Student: The target is a STAS domain-containing protein from Enorma: MEEAGLDVRVVDGAPTARIALSGRLDTVSAPAFQEQALSLVADATTFVLDCSELSYLSSAGLRTLLLIHKRLMAKGARLALDGVVSSVRDVLDLTGFSGIFDVLG

The starting binder is: SDEVWSADEIAEGLKNPELRKLLKKALKAKTEKEKKEAREEAKEFLKKFLGKSYSDEDIEFLVQLLIAELKEMQ

Predicted complex (target, then binder):
């Protein structure tokens, strides 16, 4: 198994899901993260990613976040990002995803 | 599955030189207004090829993902 540079910790499960991310959300780490996150979406009424230790977000990571967001939208919810650091915030602003996701703070 | 545009679809879109030119405007934009206008331009371009089968929202998501991918290629 390829070791990913992302630690994924479920802080709270559904219905008020909160997942803490530490490290890099990129091509290598995105598949495992996606699987874990989607396992919680079906029962979630709120879904928050704690990004305070997320240092890097690639296009593959963004695609994963968009997938999660679209699944939440189908049930009237939104993906929320908490504690986003400046380097990741810049990516969200550049791409326009800061207007799509609920960026807290 | 493919609810959000596959990596292959994104890579294929970036082969179009006119689309790349429009996306580069978004990468170089300095204000939020300029970024939004550039994304809208790219969205209008893509609508010519994708037709009515895709919602405006899905085409906008494609533009946003294309910008992210193009930035990484830089």
């Amino acid at each position: 198994m390829e070791e990913a540079g992302l630690d994924v910790r479920v802080v709270d499960g559904a219905p008020t899901a909160r997942i803490a991310l530490s490290g890099r959300l990129d091509t290598v780490s995105a598949p495992a993260f996606q699987e874990q996150a989607l396992s919680l979406v079906a029962d979630a009424t709120t879904f928050v990613l704690d990004c305070s230790e997320l240092s890097y977000l690639s296009s593959a990571g963004l695609r994963t976040l968009l997938l999660i967001h679209k699944r939440l939208m189908a049930k009237g919810a939104r993906l929320a990002l908490d504690g986003v650091v400046s380097s990741v915030r810049d990516v969200l602003d550049l791409t326009g995803f800061s207007g799509i996701f609920d960026v807290l703070g | 599955s493919d609810e959000v545009w596959s990596a292959d679809e994104i890579a294929e879109g970036l082969k179009n030189p006119e689309l790349r030119k429009l996306l580069k405007k978004a990468l170089k934009a300095k204000t939020e207004k300029e970024k939004k206008e550039a994304r809208e331009e790219a969205k209008e371009f893509l609508k010519k090829f994708l037709g009515k089968s895709y919602s405006d929202e899905d085409i906008e998501f494609l533009v946003q993902l294309l910008i992210a991918e193009l930035k990484e290629m830089q």

Tutor: All structures and binding outcomes here are predictions, with no measurements behind them.

Student: What does A68Y do? The binder's Ala68, in helix 4, rests against target Ser59.

Tutor: Predicted affinity decreases sharply, and no reliable pose emerges. Tyrosine is probably too bulky for so close an approach.

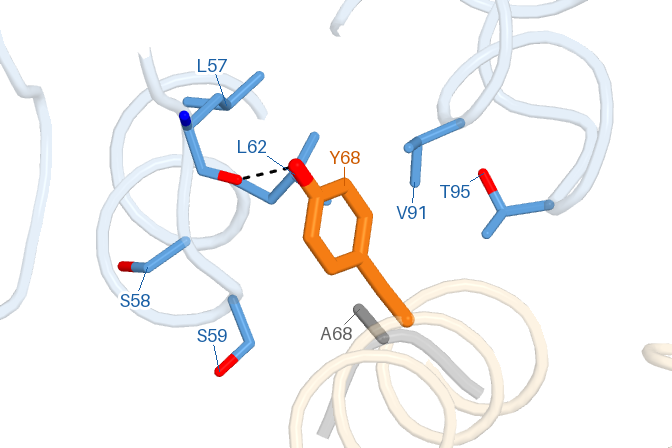
A68Y near target Ser59 and Leu62, with the old side chain gray, the new one orange and target residues blue. These views use one predicted model apiece and draw its polar contacts as dashes; the discussion ignores those that don't recur across predictions.

Student: And F61I/Q64M/A68K? Also in helix 4, Phe61 contacts target Leu66, Lys70 and Ile100. Gln64 lies against target Thr95 and Phe97 and hydrogen-bonds to the Thr95 and Gly96 backbone.

Tutor: This is predicted to destabilize the complex greatly. Without a dependable pose, the three effects cannot be separated.

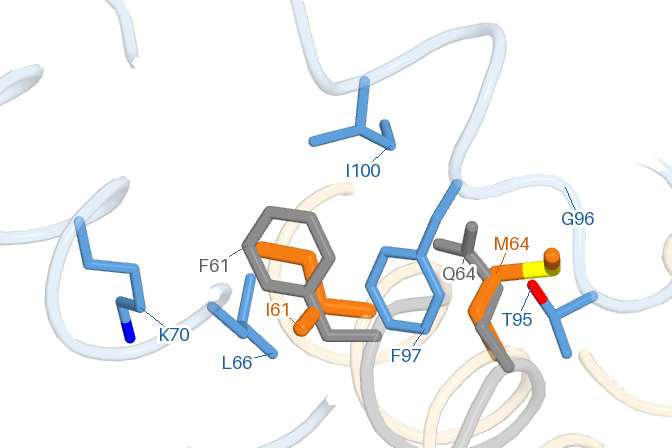
F61I/Q64M, overlaid on the earlier pose, near target Leu66 and Phe97.

Student: What about E3D? The backbone of loop residue Glu3 hydrogen-bonds to target Lys70.

Tutor: Predicted binding is essentially unchanged, so Glu3 stays. Aspartate makes no lasting contact, suggesting that this bond matters little.

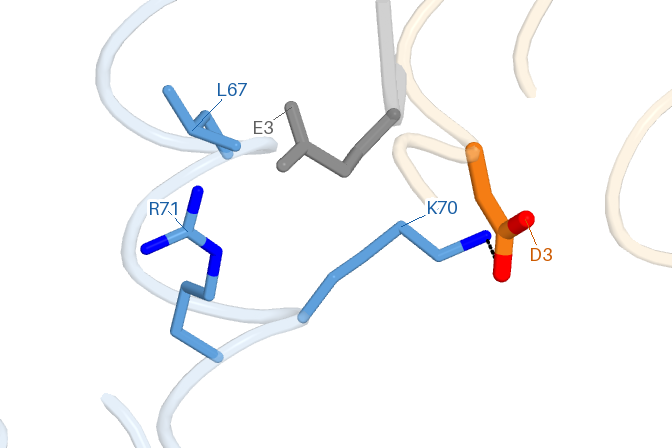
E3D beside target Lys70 and Arg71.

Student: A26Q/A68G changes Ala26 in helix 2, which grazes target Leu94, and the alanine facing target Ser59.

Tutor: Predicted binding is much reduced, and the binder's placement is uncertain. Glycine may cost packing and loosen the helix, though Gln26 could contribute.

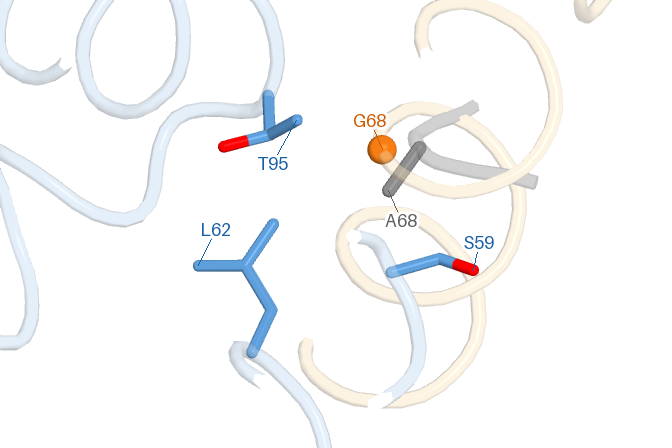
A68G, overlaid on the earlier pose, near target Ser59.

Student: F61R/K71Q replaces the ring on target Leu66 and Ile100, plus helix 4's Lys71, which leans on target Leu94.

Tutor: The pair is predicted to be very damaging, with no convincing pose. Arginine's charge may suit that hydrophobic patch poorly.

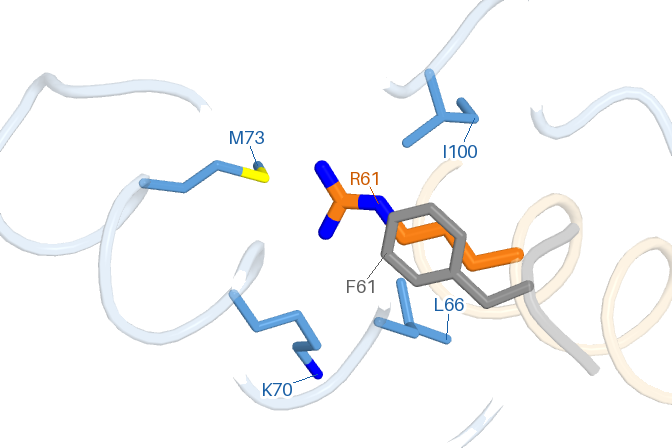
F61R, overlaid on the earlier pose, near target Leu66, Lys70 and Ile100.

Student: How about L27D/K35L/Q64T? Leu27 in helix 2 contacts target Leu94, Lys35 in helix 3 brushes target Asp93 and Leu94, and Gln64 bonds to the target backbone.

Tutor: Predicted affinity decreases steeply, leaving no clear pose. Putting a carboxylate against leucine is one plausible cause.

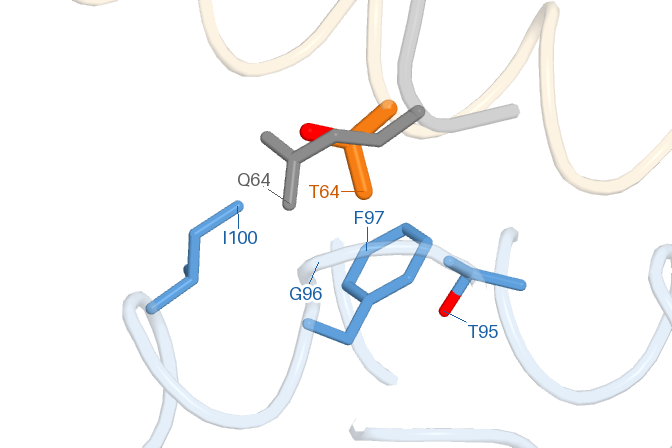
Q64T near target Thr95, Gly96 and Phe97.

Student: And E3W/R39Q/L65Q? Glu3 bonds to target Lys70, helix 3's Arg39 skims target Asp93 through Gly96, and helix 4's Leu65 nestles among target Leu62, Arg63, Leu66 and Phe97.

Tutor: These are predicted to diminish binding severely. The pose is unresolved, but polar Gln65 probably fits that largely hydrophobic site badly.

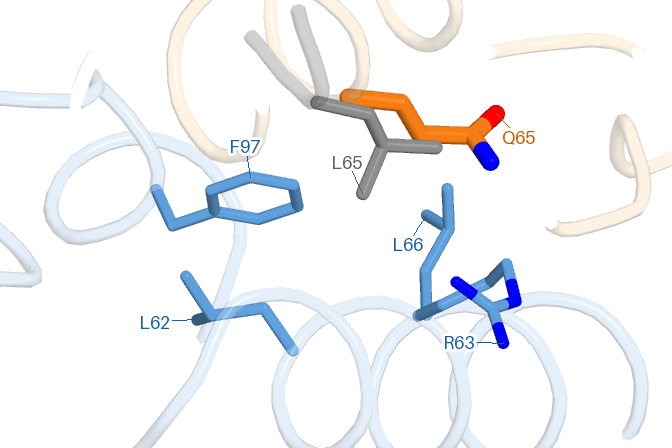
L65Q among target Leu62, Leu66 and Phe97.

Student: F61Y/L65T alters two binder residues that share target Leu66.

Tutor: Predicted binding is greatly reduced, with no trustworthy pose. Both add hydroxyls to a greasy surface and threonine fills less space, so either could be responsible.

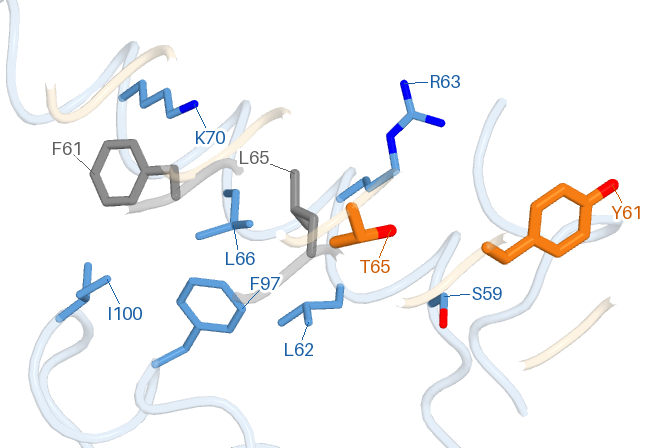
F61Y/L65T near target Leu62, Leu66 and Ile100.

Student: What of F61R/K71R, revisiting the contacts with target Leu66 and Leu94?

Tutor: It is predicted to destabilize the complex strongly, and placement is unreliable. Keeping binder position 71 positive brings no rescue, which casts suspicion on the shared F61R.

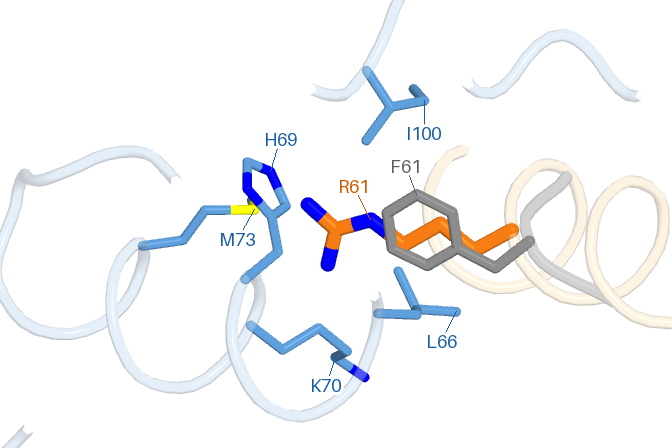
F61R, overlaid on the earlier pose, near target Leu66 and Lys70.

Student: In D2N/A7P, loop residue Asp2 has no stable contact, and Ala7 in helix 1 just reaches target Arg63.

Tutor: Predicted affinity increases, and this becomes the working design. Pro7 packs against target Arg63, while Asn2 stays uninvolved. Proline may offer more surface and steady the helix start, though neither substitution appears alone.

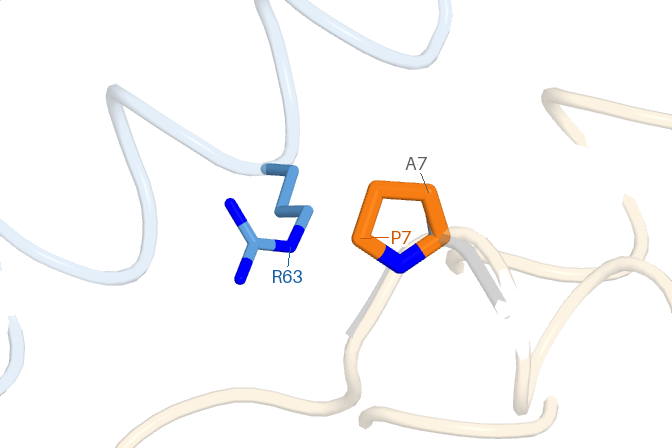
A7P beside target Arg63.

Student: And E3Y/K47M? Besides its Lys70 bond, Glu3 now touches target Leu67 and forms a salt bridge with target Arg71. Lys47 in helix 3 has no regular partner.

Tutor: The pair is predicted to be tolerated, without gain, and is not kept. Tyr3 retains only the backbone bond. Contacts gained at target Leu94 may offset those lost, including some at target Leu66 and Ser59.

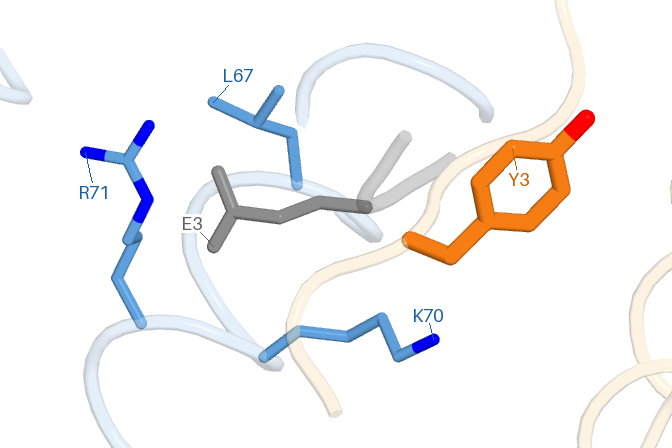
E3Y near target Leu67, Lys70 and Arg71.

Student: What about Q64M alone, replacing the glutamine bonded to the backbone of target Thr95 and Gly96?

Tutor: It is predicted to boost binding greatly and joins the working design. Met64 gives up those bonds but packs against target Thr95, Gly96, Phe97 and Ile100. A flexible nonpolar chain apparently suits this patch better. The earlier F61I/Q64M/A68K loss therefore probably stems from its other substitutions.

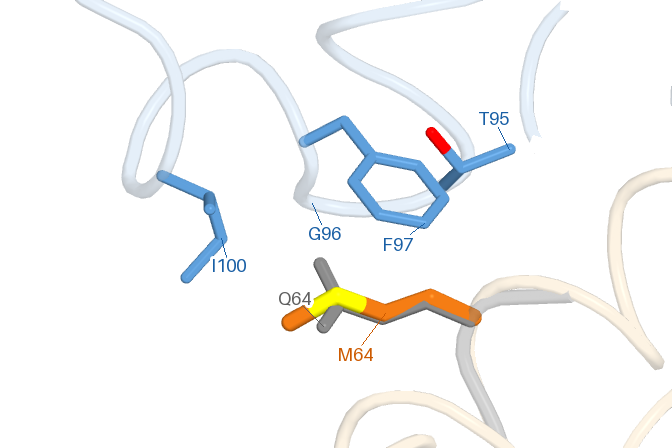
Q64M with target Thr95, Gly96, Phe97 and Ile100.

Student: In I10V/R39D, helix 1's Ile10 grazes target Arg63, while Arg39 now bonds to the target's Leu94 backbone and rests on Thr95.

Tutor: Predicted affinity decreases markedly. Neither replacement holds a contact. Aspartate cannot donate arginine's hydrogen bond, a likely contributor.

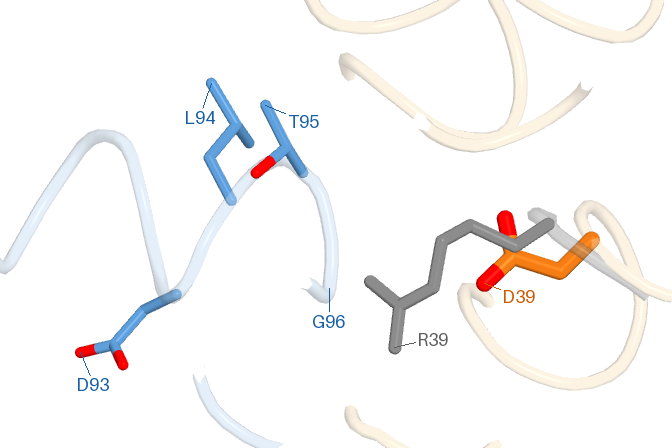
R39D near target Asp93, Leu94 and Thr95.

Student: I10W/F61T/L65F changes that same isoleucine, plus Phe61 on target Leu66 and Leu65 on target Leu62 and Phe97.

Tutor: Predicted binding is heavily reduced, and the pose changes. Trp10 reaches target Phe97, Ile100 and the Thr95 backbone. Phe65 contacts target Ser59, Leu62, Arg63 and Phe97, while Thr61 only brushes Ser59. The redistributed bulk seemingly no longer matches the original site.

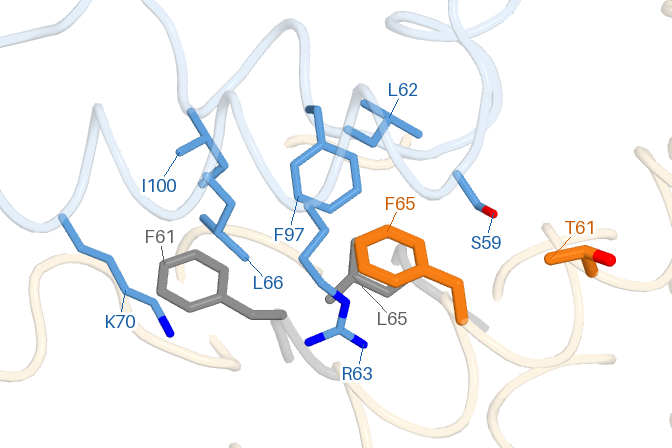
F61T/L65F near target Ser59, Leu62 and Phe97.

Student: And K35E/M64R/E72M? Lys35 skims target Asp93, and Met64 covers the target's Phe97 patch. Glu72 in helix 4 touches target Ser58 and hydrogen-bonds to Ser59's backbone and side chain.

Tutor: The combination is predicted to be highly damaging, with no credible pose. Burying Arg64, losing the serine bonds and placing Glu35 near an acid could each hurt.

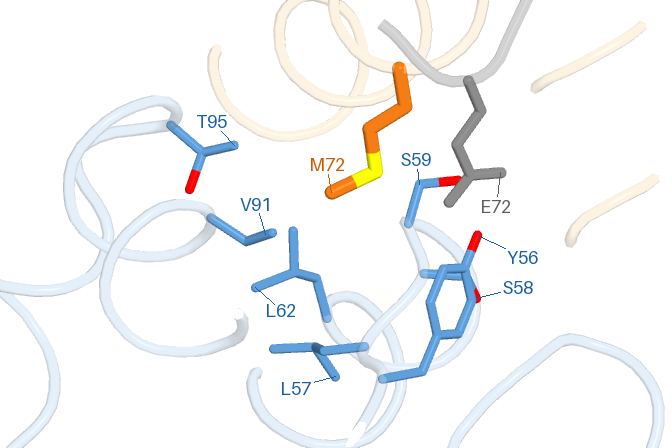
E72M near target Ser58 and Ser59.

Student: E3M/R39H/E69D alters Glu3 by target Leu67, Lys70 and Arg71, Arg39 on target Leu94 and Thr95, and helix 4's Glu69, which hydrogen-bonds to target Ser59.

Tutor: Predicted affinity decreases substantially. Met3 and Asp69 keep their hydrogen bonds, and new ones form elsewhere, but His39 scarcely reaches the target. As with R39D, losing arginine's reach may be the cost.

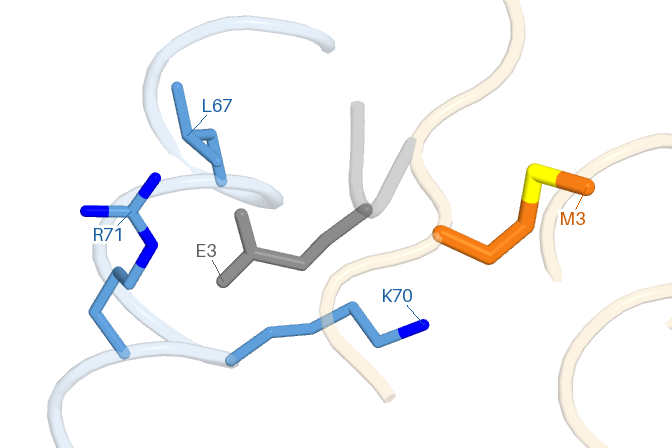
E3M near target Leu67, Lys70 and Arg71.

Student: What about N16D/A26V/L66S? Ala26 lightly touches target Leu94. The binder's Asn16, in a loop, and Leu66, in helix 4, lack persistent target contacts.

Tutor: Predicted binding is improved, and all three are kept. Val26 packs against target Leu94, while Asp16 and Ser66 stay uninvolved. Glu3 leaves its earlier contacts for a salt bridge with target Arg63, and binder Trp5 settles on target Arg63 and Leu66. Valine's added nonpolar surface may help, but its effect is not isolated.

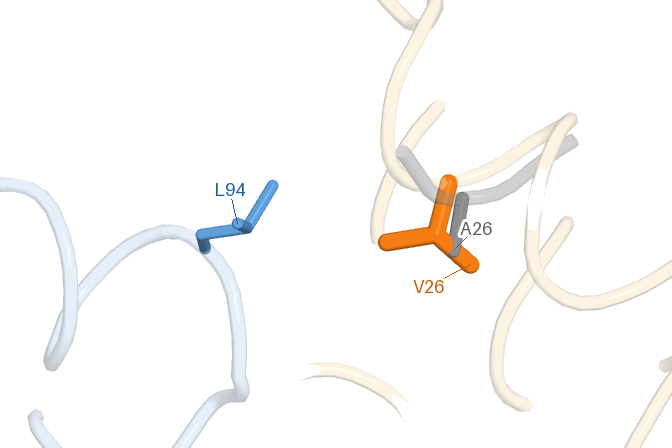
A26V beside target Leu94.

Student: Which design is best overall?

Tutor: The one carrying D2N/A7P/N16D/A26V/Q64M/L66S, whose predicted binding is greatly improved over the start: SNEVWSPDEIAEGLKDPELRKLLKKVLKAKTEKEKKEAREEAKEFLKKFLGKSYSDEDIEFLVMLSIAELKEMQ

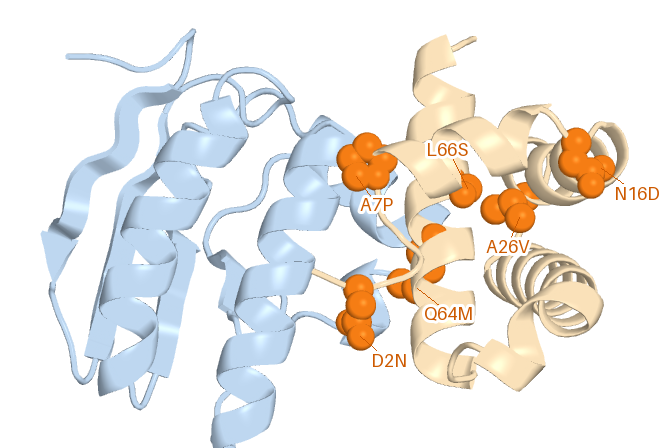
The final complex, with the target pale blue, the binder pale orange and side chains that differ from the start as orange spheres.

Student: So what does this target want from a binder?

Tutor: The predictions favor a hydrophobic face on helix 4, with Phe61, Met64 and Leu65 covering target Leu62, Leu66, Phe97 and Ile100. Beside target Ser59, they favor small Ala68 and hydrogen-bonding Glu72. Around target Leu94, they favor nonpolar Val26 and Leu27, with long Arg39 reaching its backbone. Pro7 adds packing on target Arg63, while binder position 3 is more forgiving.

On the binder, they disfavor bulk at 68, polar or charged replacements at 61 and 65, charge at 64 and shorter residues at 39. The evidence is clearest for Met64 and Ala68, since the other preferences rest on combined substitutions.